# A helical minibinder at the surface of ribonuclease VapC

The target is VapC from the Terrabacteria group, a member of a ribonuclease family known from toxin–antitoxin systems.

Target sequence: MTSADSDPCLLDTSAAIAFVVGDHEHHSRTVEALRDRERGLSGHAAFETFSVLTRLPTPARLTPKTAARILATNFPHTRFLTAEGAAALLGSMAARGLAGGAVYNALVGAVALEHQLPLVTRDLRALGTYRRLGVSVELLS

Starting binder, 82 residues: SSEKKEAEKFFKEIQKLFQKYQRLYKASGGKGNPEVKKLLNKIQRKFAKFQESKGNIDNPFEVLVLLNQLLILFDKLEQALQ

Predicted complex (target, then binder):
Amino acid sequence: MTSADSDPCLLDTSAAIAFVVGDHEHHSRTVEALRDRERGLSGHAAFETFSVLTRLPTPARLTPKTAARILATNFPHTRFLTAEGAAALLGSMAARGLAGGAVYNALVGAVALEHQLPLVTRDLRALGTYRRLGVSVELLS
Amino acid sequence: SSEKKEAEKFFKEIQKLFQKYQRLYKASGGKGNPEVKKLLNKIQRKFAKFQESKGNIDNPFEVLVLLNQLLILFDKLEQALQ
Repeated sequence: MTSADSDPCLLDTSAAIAFVVGDHEHHSRTVEALRDRERGLSGHAAFETFSVLTRLPTPARLTPKTAARILATNFPHTRFLTAEGAAALLGSMAARGLAGGAVYNALVGAVALEHQLPLVTRDLRALGTYRRLGVSVELLS
Repeated sequence: SSEKKEAEKFFKEIQKLFQKYQRLYKASGGKGNPEVKKLLNKIQRKFAKFQESKGNIDNPFEVLVLLNQLLILFDKLEQALQ
């Protein structure tokens, strides 16, 4: 255990975008909060973050190659659901009352739960879904 | 230490970007396109500032921030050169 390995965490898209986009309104606060953490993207959030970075309005839009490099460099501990975890989550959606866009928040939260890592988010709307799943959530304001 | 190894890893990536800058500058001739010239100047300033601070690279996070800024600038430069 070293000082560089304190407090591993996973990020959802809201936190990831704030972390990597320098002119984001909350960039400085997000960077300060996460600078000393072992960082990974939480499953679906990796794909969503990639999509967002490659769809930003010009001139901020990144090529796929550069987006991939930024994600790999900044989020080396990215985690994904096992096939069993994904199937179990899908099978439980109705019983959990998950529908529409909340399904994607559930995908993100389920990764953090499966890997027993805290999930860092800036998205108040996703918070209810994460907590319903029992995810350990760190909300950045 | 692992902090020093992490900083050295990012530093090596920055050195690769500096070599790429030199090649792209030579290939472009450094003229004509105002957007390319603007981006090359921004990249040059980032490298000059980094070189001025070379004795204090024990903070891997500060090196990572520079690497992110350079990756974004190079992405814009390559798009402008196409």

The target's site comprises helical residues Phe19, Val20, Val31, Arg35, Thr66, Arg69, Ile70, Thr73 and Asn74, the strand residue Arg39, and the loop from Pro59 to Thr63. The binder meets it mainly through helix 3, with additional contacts from helix 1. All structures and outcomes here are a prediction model's view of the interface, not laboratory results.

Each step mutates the running best, initially the starting binder, and is compared with it. Mutations carry forward only where stated.

## The target's Pro59–Thr63 loop and neighboring helices

Step 1 introduces Ser2→Ile + Asp75→Leu, and the predicted effect on binding is strongly unfavorable. The variant cannot be placed reliably on the target. Ser2, in helix 1, has no lasting contact, whereas Asp75, in helix 3, hydrogen-bonds to target Thr63, including its backbone, and Thr66. Leucine cannot accept these bonds, making it the likelier cause.

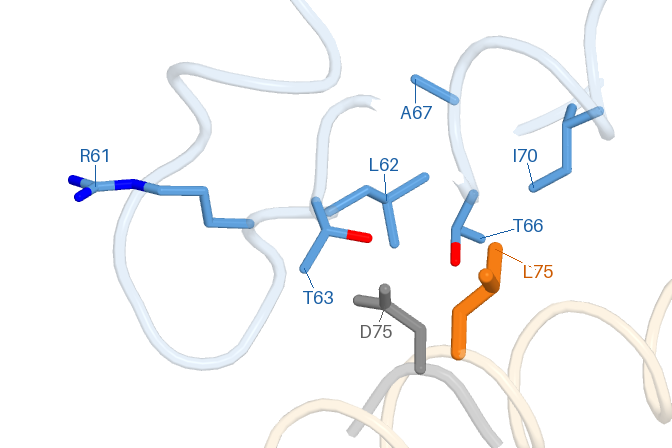
Asp75→Leu overlaid on the earlier pose near target Thr63 and Thr66, with the old side chain gray, the new one orange and target residues blue. These views use one predicted model apiece and draw its polar contacts as dashes; the text goes by what most predictions agree on, which may be fewer bonds.

Step 2 sets Arg45→Glu + Val65→Met + Lys76→Arg against the running best, and the predicted advantage goes to the variant. In helix 3, Met65 reaches target Phe19 and Val31, a hydrophobic patch that valine misses. Arg76 hydrogen-bonds to the backbone of target Pro59, which lysine only grazes. Position 45, in helix 2, stays outside the interface. Either new interaction could explain the gain, and all three mutations carry forward.

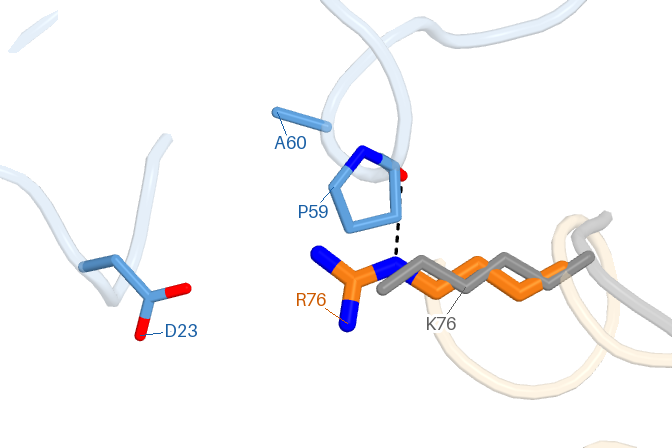
Lys76→Arg beside target Asp23, Pro59 and Ala60.

In step 3, the model suggests that Leu67→Ala + Arg76→Val + Gln79→Met leaves affinity far lower than before. Ala67 loses leucine's faint contact with target Thr73, Val76 rests against target Pro59 without the hydrogen bond, and Met79 shifts from target Thr63 to Arg61. Binder Met65 also leaves its hydrophobic patch. Although binder Glu6 and Phe10 gain contact with target Arg69, the losses along helix 3 apparently outweigh this.

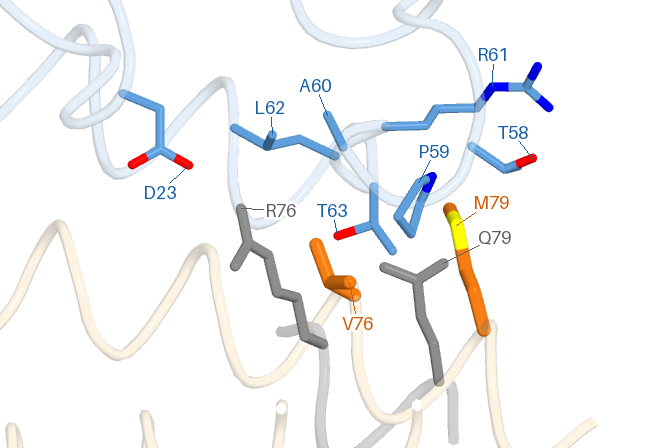
Arg76→Val + Gln79→Met along the target loop around Pro59, Arg61 and Thr63.

Step 4 combines Phe61→Leu + Ile72→Met + Asp75→Leu, and computationally this binder fares far worse than the running best. No dependable pose emerges. In the running best, Phe61 covers target Phe19, Val31, Arg35 and Arg39, while Ile72 lies against target Leu62 and Ile70. Both replacements remain hydrophobic, so suspicion again falls on the lost aspartate, though it is not isolated.

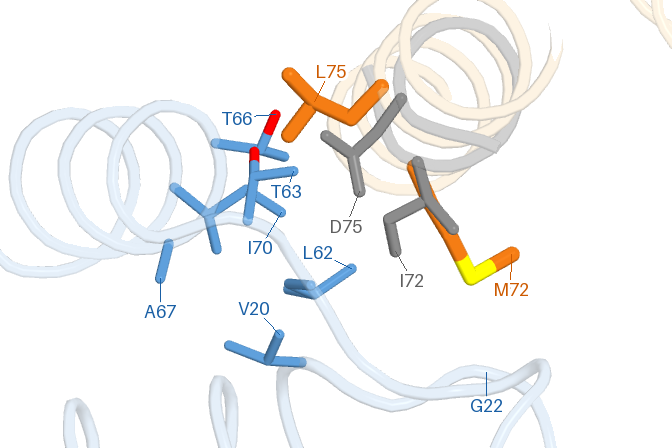
Asp75→Leu + Ile72→Met overlaid on the earlier pose near target Leu62, Thr63, Thr66 and Ile70.

Step 5 makes Glu3→Lys + Asp75→Arg + Arg76→Ala, with a large adverse effect on predicted binding. The model again fails to settle on a pose. Glu3 is away from the interface, but the other mutations remove side chains that hydrogen-bond to the target loop. Arginine, a long hydrogen-bond donor, is probably a poor substitute for a short acceptor at position 75.

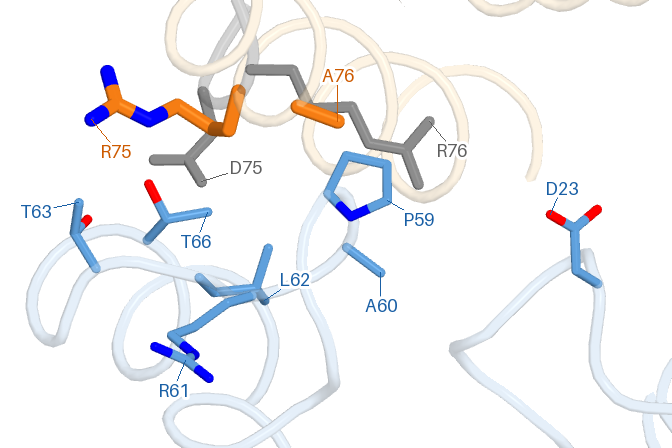
Asp75→Arg + Arg76→Ala near target Pro59, Thr63 and Thr66.

## The target's Arg69–Asn74 face and its surroundings

Step 6 compares Leu67→Trp + Leu71→Met with the running best, and the computed advantage lies with the variant. Leu67 only brushes target Thr73, whereas tryptophan spreads across target Arg69, Ile70 and Thr73. Its broad ring suits the nonpolar parts of these side chains. Met71 trades leucine's firm contact with Arg69 for light ones with target Thr66 and Arg69, so tryptophan is the likelier contributor. Both mutations carry forward.

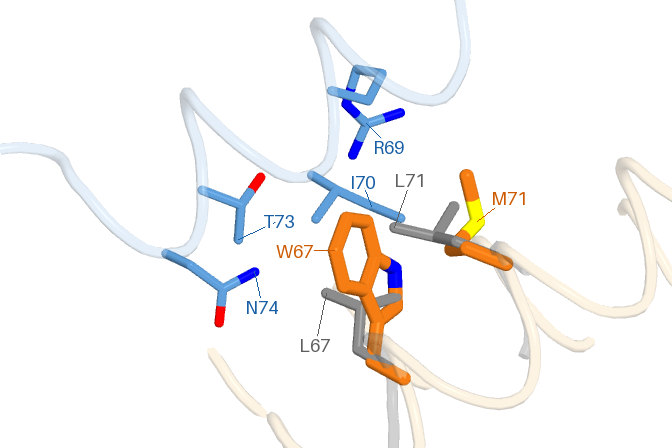
Leu67→Trp + Leu71→Met facing target Arg69, Ile70 and Thr73.

In step 7, the model indicates that Phe10→Leu raises affinity. Both residues lean on target Thr73 from helix 1, so the contacts do not explain the gain. The smaller leucine may fit better alongside binder Trp67, which shares that threonine. Leu10 carries forward.

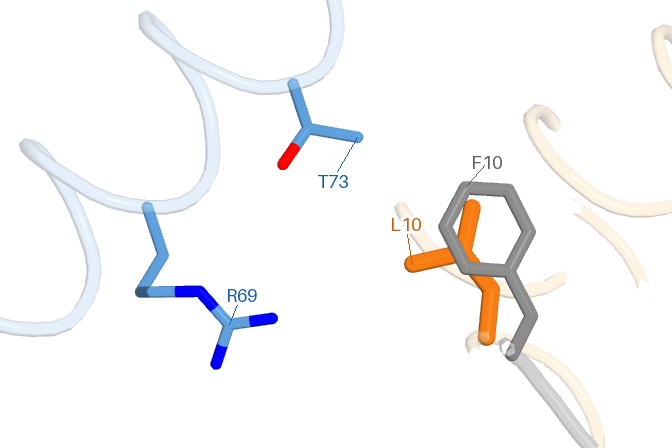
Phe10→Leu near target Arg69 and Thr73.

Step 8 tests Phe74→Tyr, and the computed binding is comparable to that of the running best. Neither ring engages the target from this helix 3 position, leaving the added hydroxyl no partner there. Binder Gln79 loses contact with target Thr63 at no evident cost.

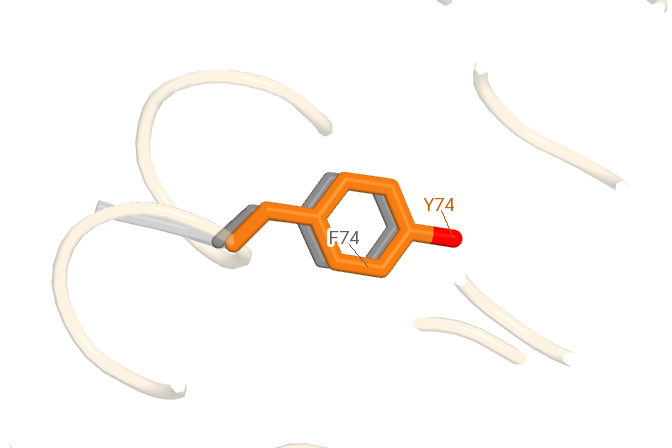
Phe74→Tyr, with no target residue close enough to be drawn.

Step 9 introduces Glu6→Phe + Asn41→Ala, whose predicted effect on binding is negligible. Phe6 reaches target Thr73 from helix 1, which glutamate does not, and position 41 in helix 2 remains uninvolved. With binder Leu10 and Trp67 already against Thr73, further coverage may add little.

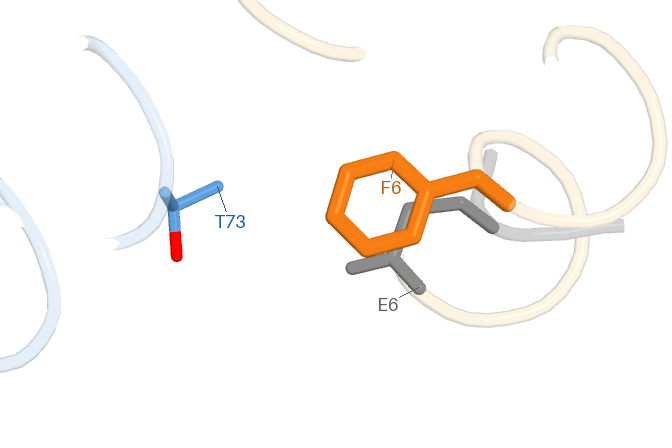
Glu6→Phe beside target Thr73.

Step 10 weighs Asn59→Lys + Leu64→Met against the running best, which holds the predicted advantage. Binder position 59, in a loop, has no lasting target contact in either form. In helix 3, Leu64 sits against target Asn74, and methionine extends to target Phe19 and Thr73 as well. Wider contact thus brings no benefit, and the contacts alone do not say why.

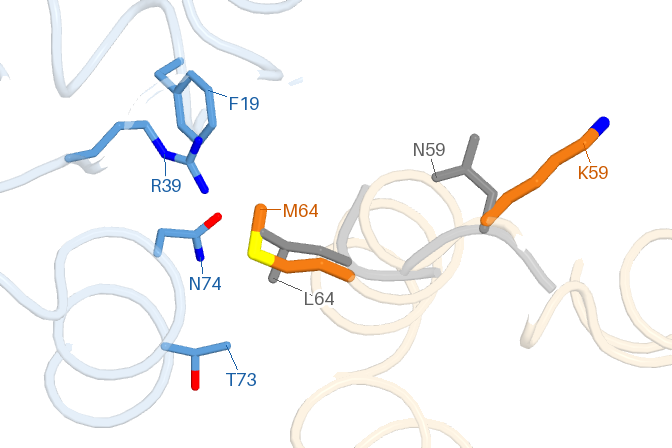
Leu64→Met + Asn59→Lys near target Phe19, Arg39, Thr73 and Asn74.

In step 11, the model suggests that Glu13→Met + Met71→Glu sharply lowers affinity. The salt bridge to target Arg69 moves from Glu13 in helix 1 to Glu71 in helix 3. Binder Asn68 gains contact with target Ile70, but Met13 is disengaged and binder Leu10 leaves target Thr73. The original bridge may therefore also hold helix 1 in place, which a bridge from helix 3 would not do.

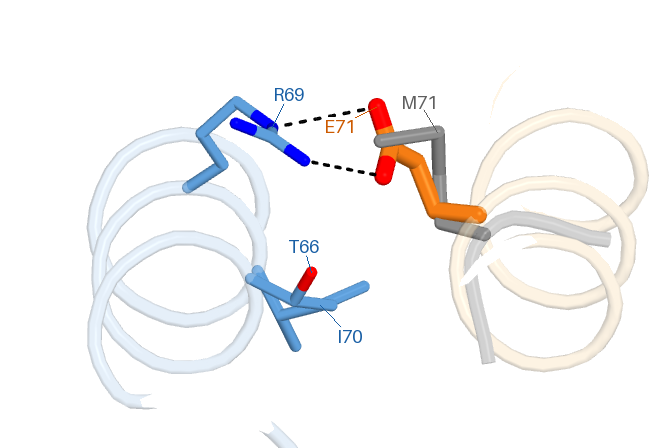
Met71→Glu near target Thr66, Arg69 and Ile70.

## Binder helix 3 and its flanks

Step 12 combines Glu6→Phe + Lys42→Gln + Ile72→Val, and computationally the variant binds about as well as the running best. Phe6 again meets target Thr73, and position 42 in helix 2 stays clear of the target. Val72 retains isoleucine's contact with target Leu62 but not with Ile70, suggesting that a slightly smaller hydrophobic residue is tolerated.

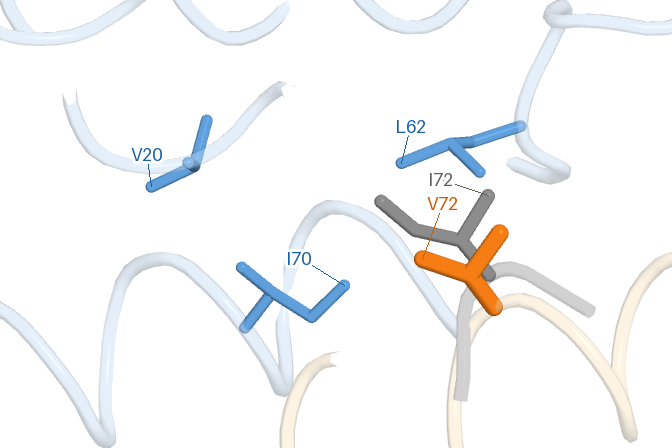
Ile72→Val facing target Val20, Leu62 and Ile70.

Step 13 makes Glu13→Lys + Glu62→Gln + Arg76→Tyr, and the predicted effect on binding is very unfavorable. Salt bridges from binder Glu13 to target Arg69 and from binder Glu62 to target Arg35 disappear, and Leu10 again leaves target Thr73. Arg76 by now lies against target Pro59 and Ala60; tyrosine instead hydrogen-bonds to the Ala60 backbone and touches target Leu62. Binder Asn68 and Met71 also gain contact with target Ile70. These additions seemingly cannot offset the lost charge pairing.

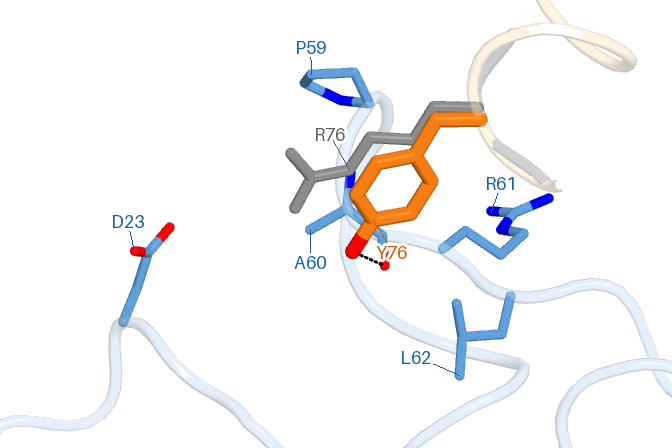
Arg76→Tyr beside target Pro59, Ala60 and Leu62.

Step 14 compares Lys49→Gln + Leu64→Met with the running best, and the model favors the running best for binding. Position 49, in helix 2, is outside the interface, while Met64 again adds target Phe19 and Thr73 to Asn74. The same result with a different noncontacting partner than in step 10 implicates methionine, perhaps because compact, branched leucine fits more snugly.

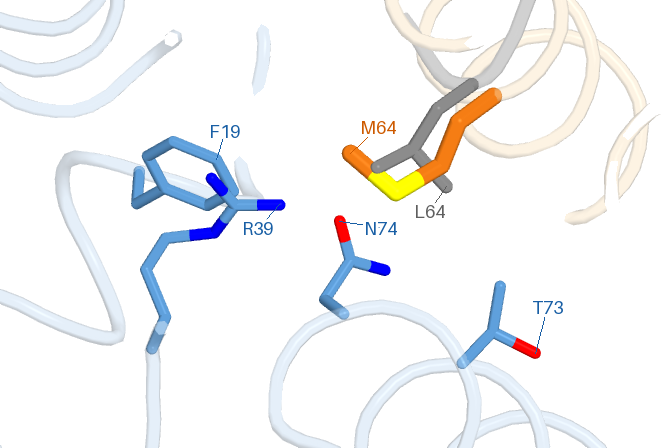
Leu64→Met near target Phe19, Thr73 and Asn74.

In step 15, the model indicates that Met65→Phe + Ile72→Thr + Asp75→Met reduces affinity. Phe65 exchanges target Phe19 and Val31 for His27, and the smaller, polar Thr72 only skims target Leu62 and Ile70. Met75 lies against target Leu62, Thr63 and Thr66 without aspartate's hydrogen bonds, and binder Gln79 leaves Thr63. A pose thus survives without Asp75, but any of the three mutations could contribute to the decline.

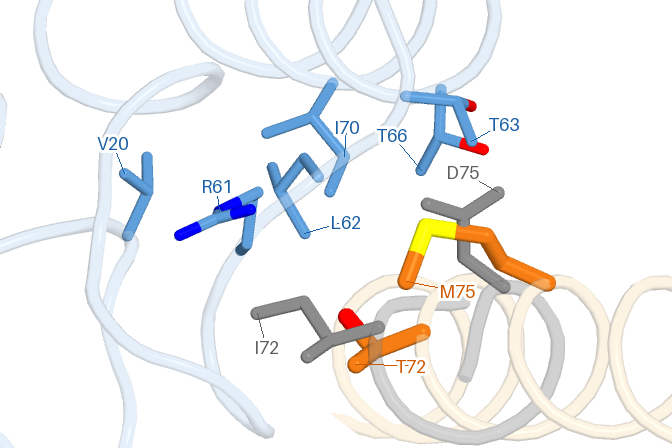
Asp75→Met + Ile72→Thr near target Leu62, Thr63, Thr66 and Ile70.

Step 16 tests Leu10→Phe + Phe61→Tyr + Gln79→Phe, and the computed binding is far poorer than that of the running best. Phe10 still meets target Thr73 but reverses the gain of step 7. Tyr61 keeps target Val31 and Arg35 yet loses Phe19, and binder Glu62 loses its salt bridge to Arg35. The added hydroxyl may disturb this hydrophobic patch. Phe79 extends from target Thr63 to Arg61 and Leu62 without rescuing the variant.

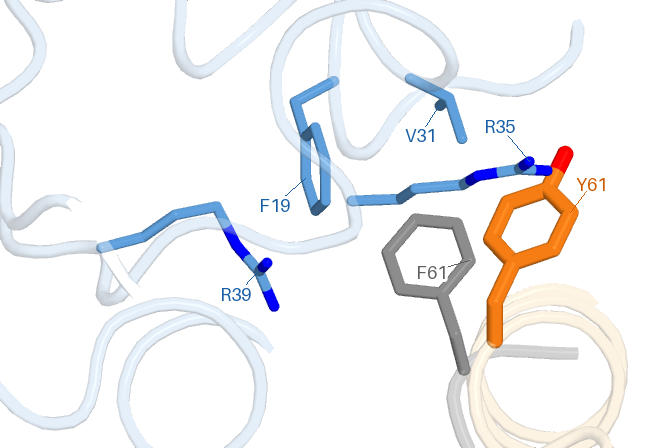
Phe61→Tyr among target Phe19, Val31, Arg35 and Arg39.

Step 17 introduces Leu64→Gln + Arg76→Gly, with an unfavorable effect on predicted binding. Gln64 keeps contact with target Asn74 and adds a hydrogen bond to target Thr73. Gly76 loses target Ala60 and scarcely reaches Pro59, which binder Leu39 now contacts. Binder Leu10 and Gln79 both disengage. Glycine may also loosen helix 3, although the two mutations cannot be separated.

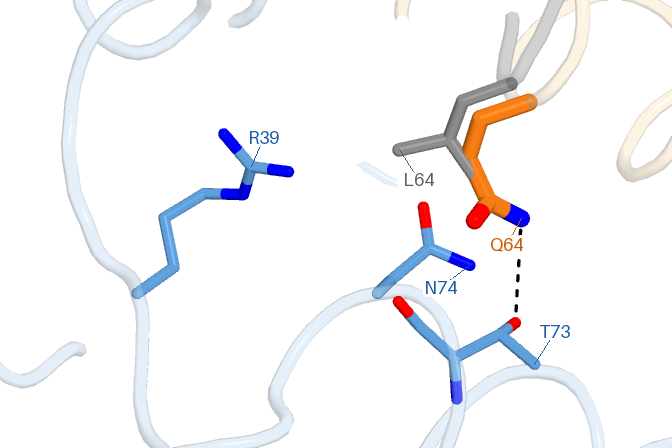
Leu64→Gln near target Arg39, Thr73 and Asn74.

Step 18 sets Met65→Phe + Trp67→Leu against the running best, which has a large predicted advantage. The rigid Phe65 again misses target Phe19 and Val31, only grazing His27. Leu67 gives up tryptophan's broad coverage for a faint touch on target Thr73, which Leu10 also leaves. New contacts from binder Leu64 to Thr73 and Met71 to target Arg69 apparently cannot make up for two depleted patches.

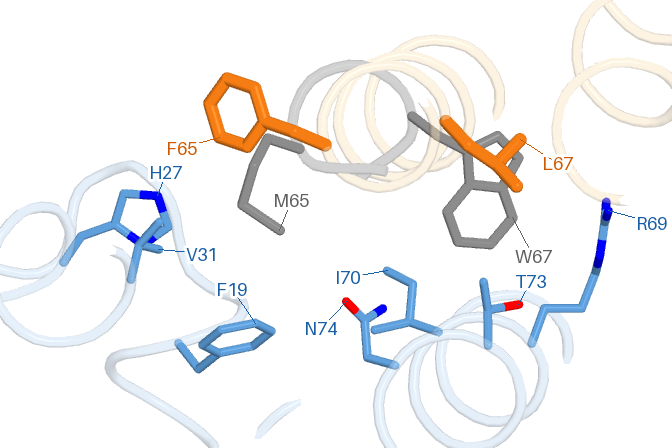
Met65→Phe + Trp67→Leu near target Phe19, His27, Val31, Arg69, Ile70 and Thr73.

## What VapC wants from a binder

The best design overall is that of step 7, carrying Phe10→Leu + Arg45→Glu + Val65→Met + Leu67→Trp + Leu71→Met + Lys76→Arg. It is predicted to bind far better than the starting binder, with a confidently modelled interface.

Final sequence: SSEKKEAEKLFKEIQKLFQKYQRLYKASGGKGNPEVKKLLNKIQEKFAKFQESKGNIDNPFEVLMLWNQLMILFDRLEQALQ

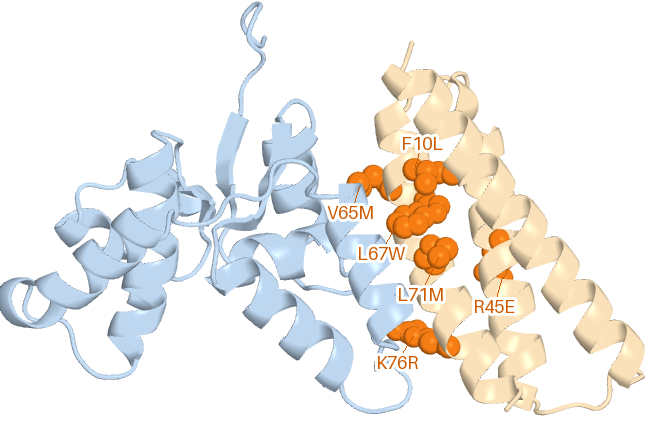
The final complex, with the target pale blue, the binder pale orange and side chains that differ from the start as orange spheres.

The predictions favor a helix with well-fitted hydrophobic side chains. Binder Phe61 and the flexible Met65 cover target Phe19 and Val31, and the large aromatic Trp67 spans target Arg69, Ile70 and Thr73. Leucine is preferred at binder positions 10 and 64, while isoleucine or valine at 72 serves against target Leu62.

They also favor specifically placed polar partners: binder Asp75 as an acceptor for target Thr63 and Thr66, and glutamates at 13 and 62 opposite target Arg69 and Arg35. Binder Arg76 supplies a long side chain along the target loop, and Asn68, never mutated, hydrogen-bonds to target Asn74.

Most of this evidence comes from combined mutations. With that caveat, the predictions argue against replacing Asp75 or Arg76, removing or relocating the Glu13 salt bridge, shrinking Trp67, and placing tyrosine at 61, methionine at 64 or phenylalanine at 10 or 65. Extra contacts alone, as with binder Phe6, bring no predicted gain.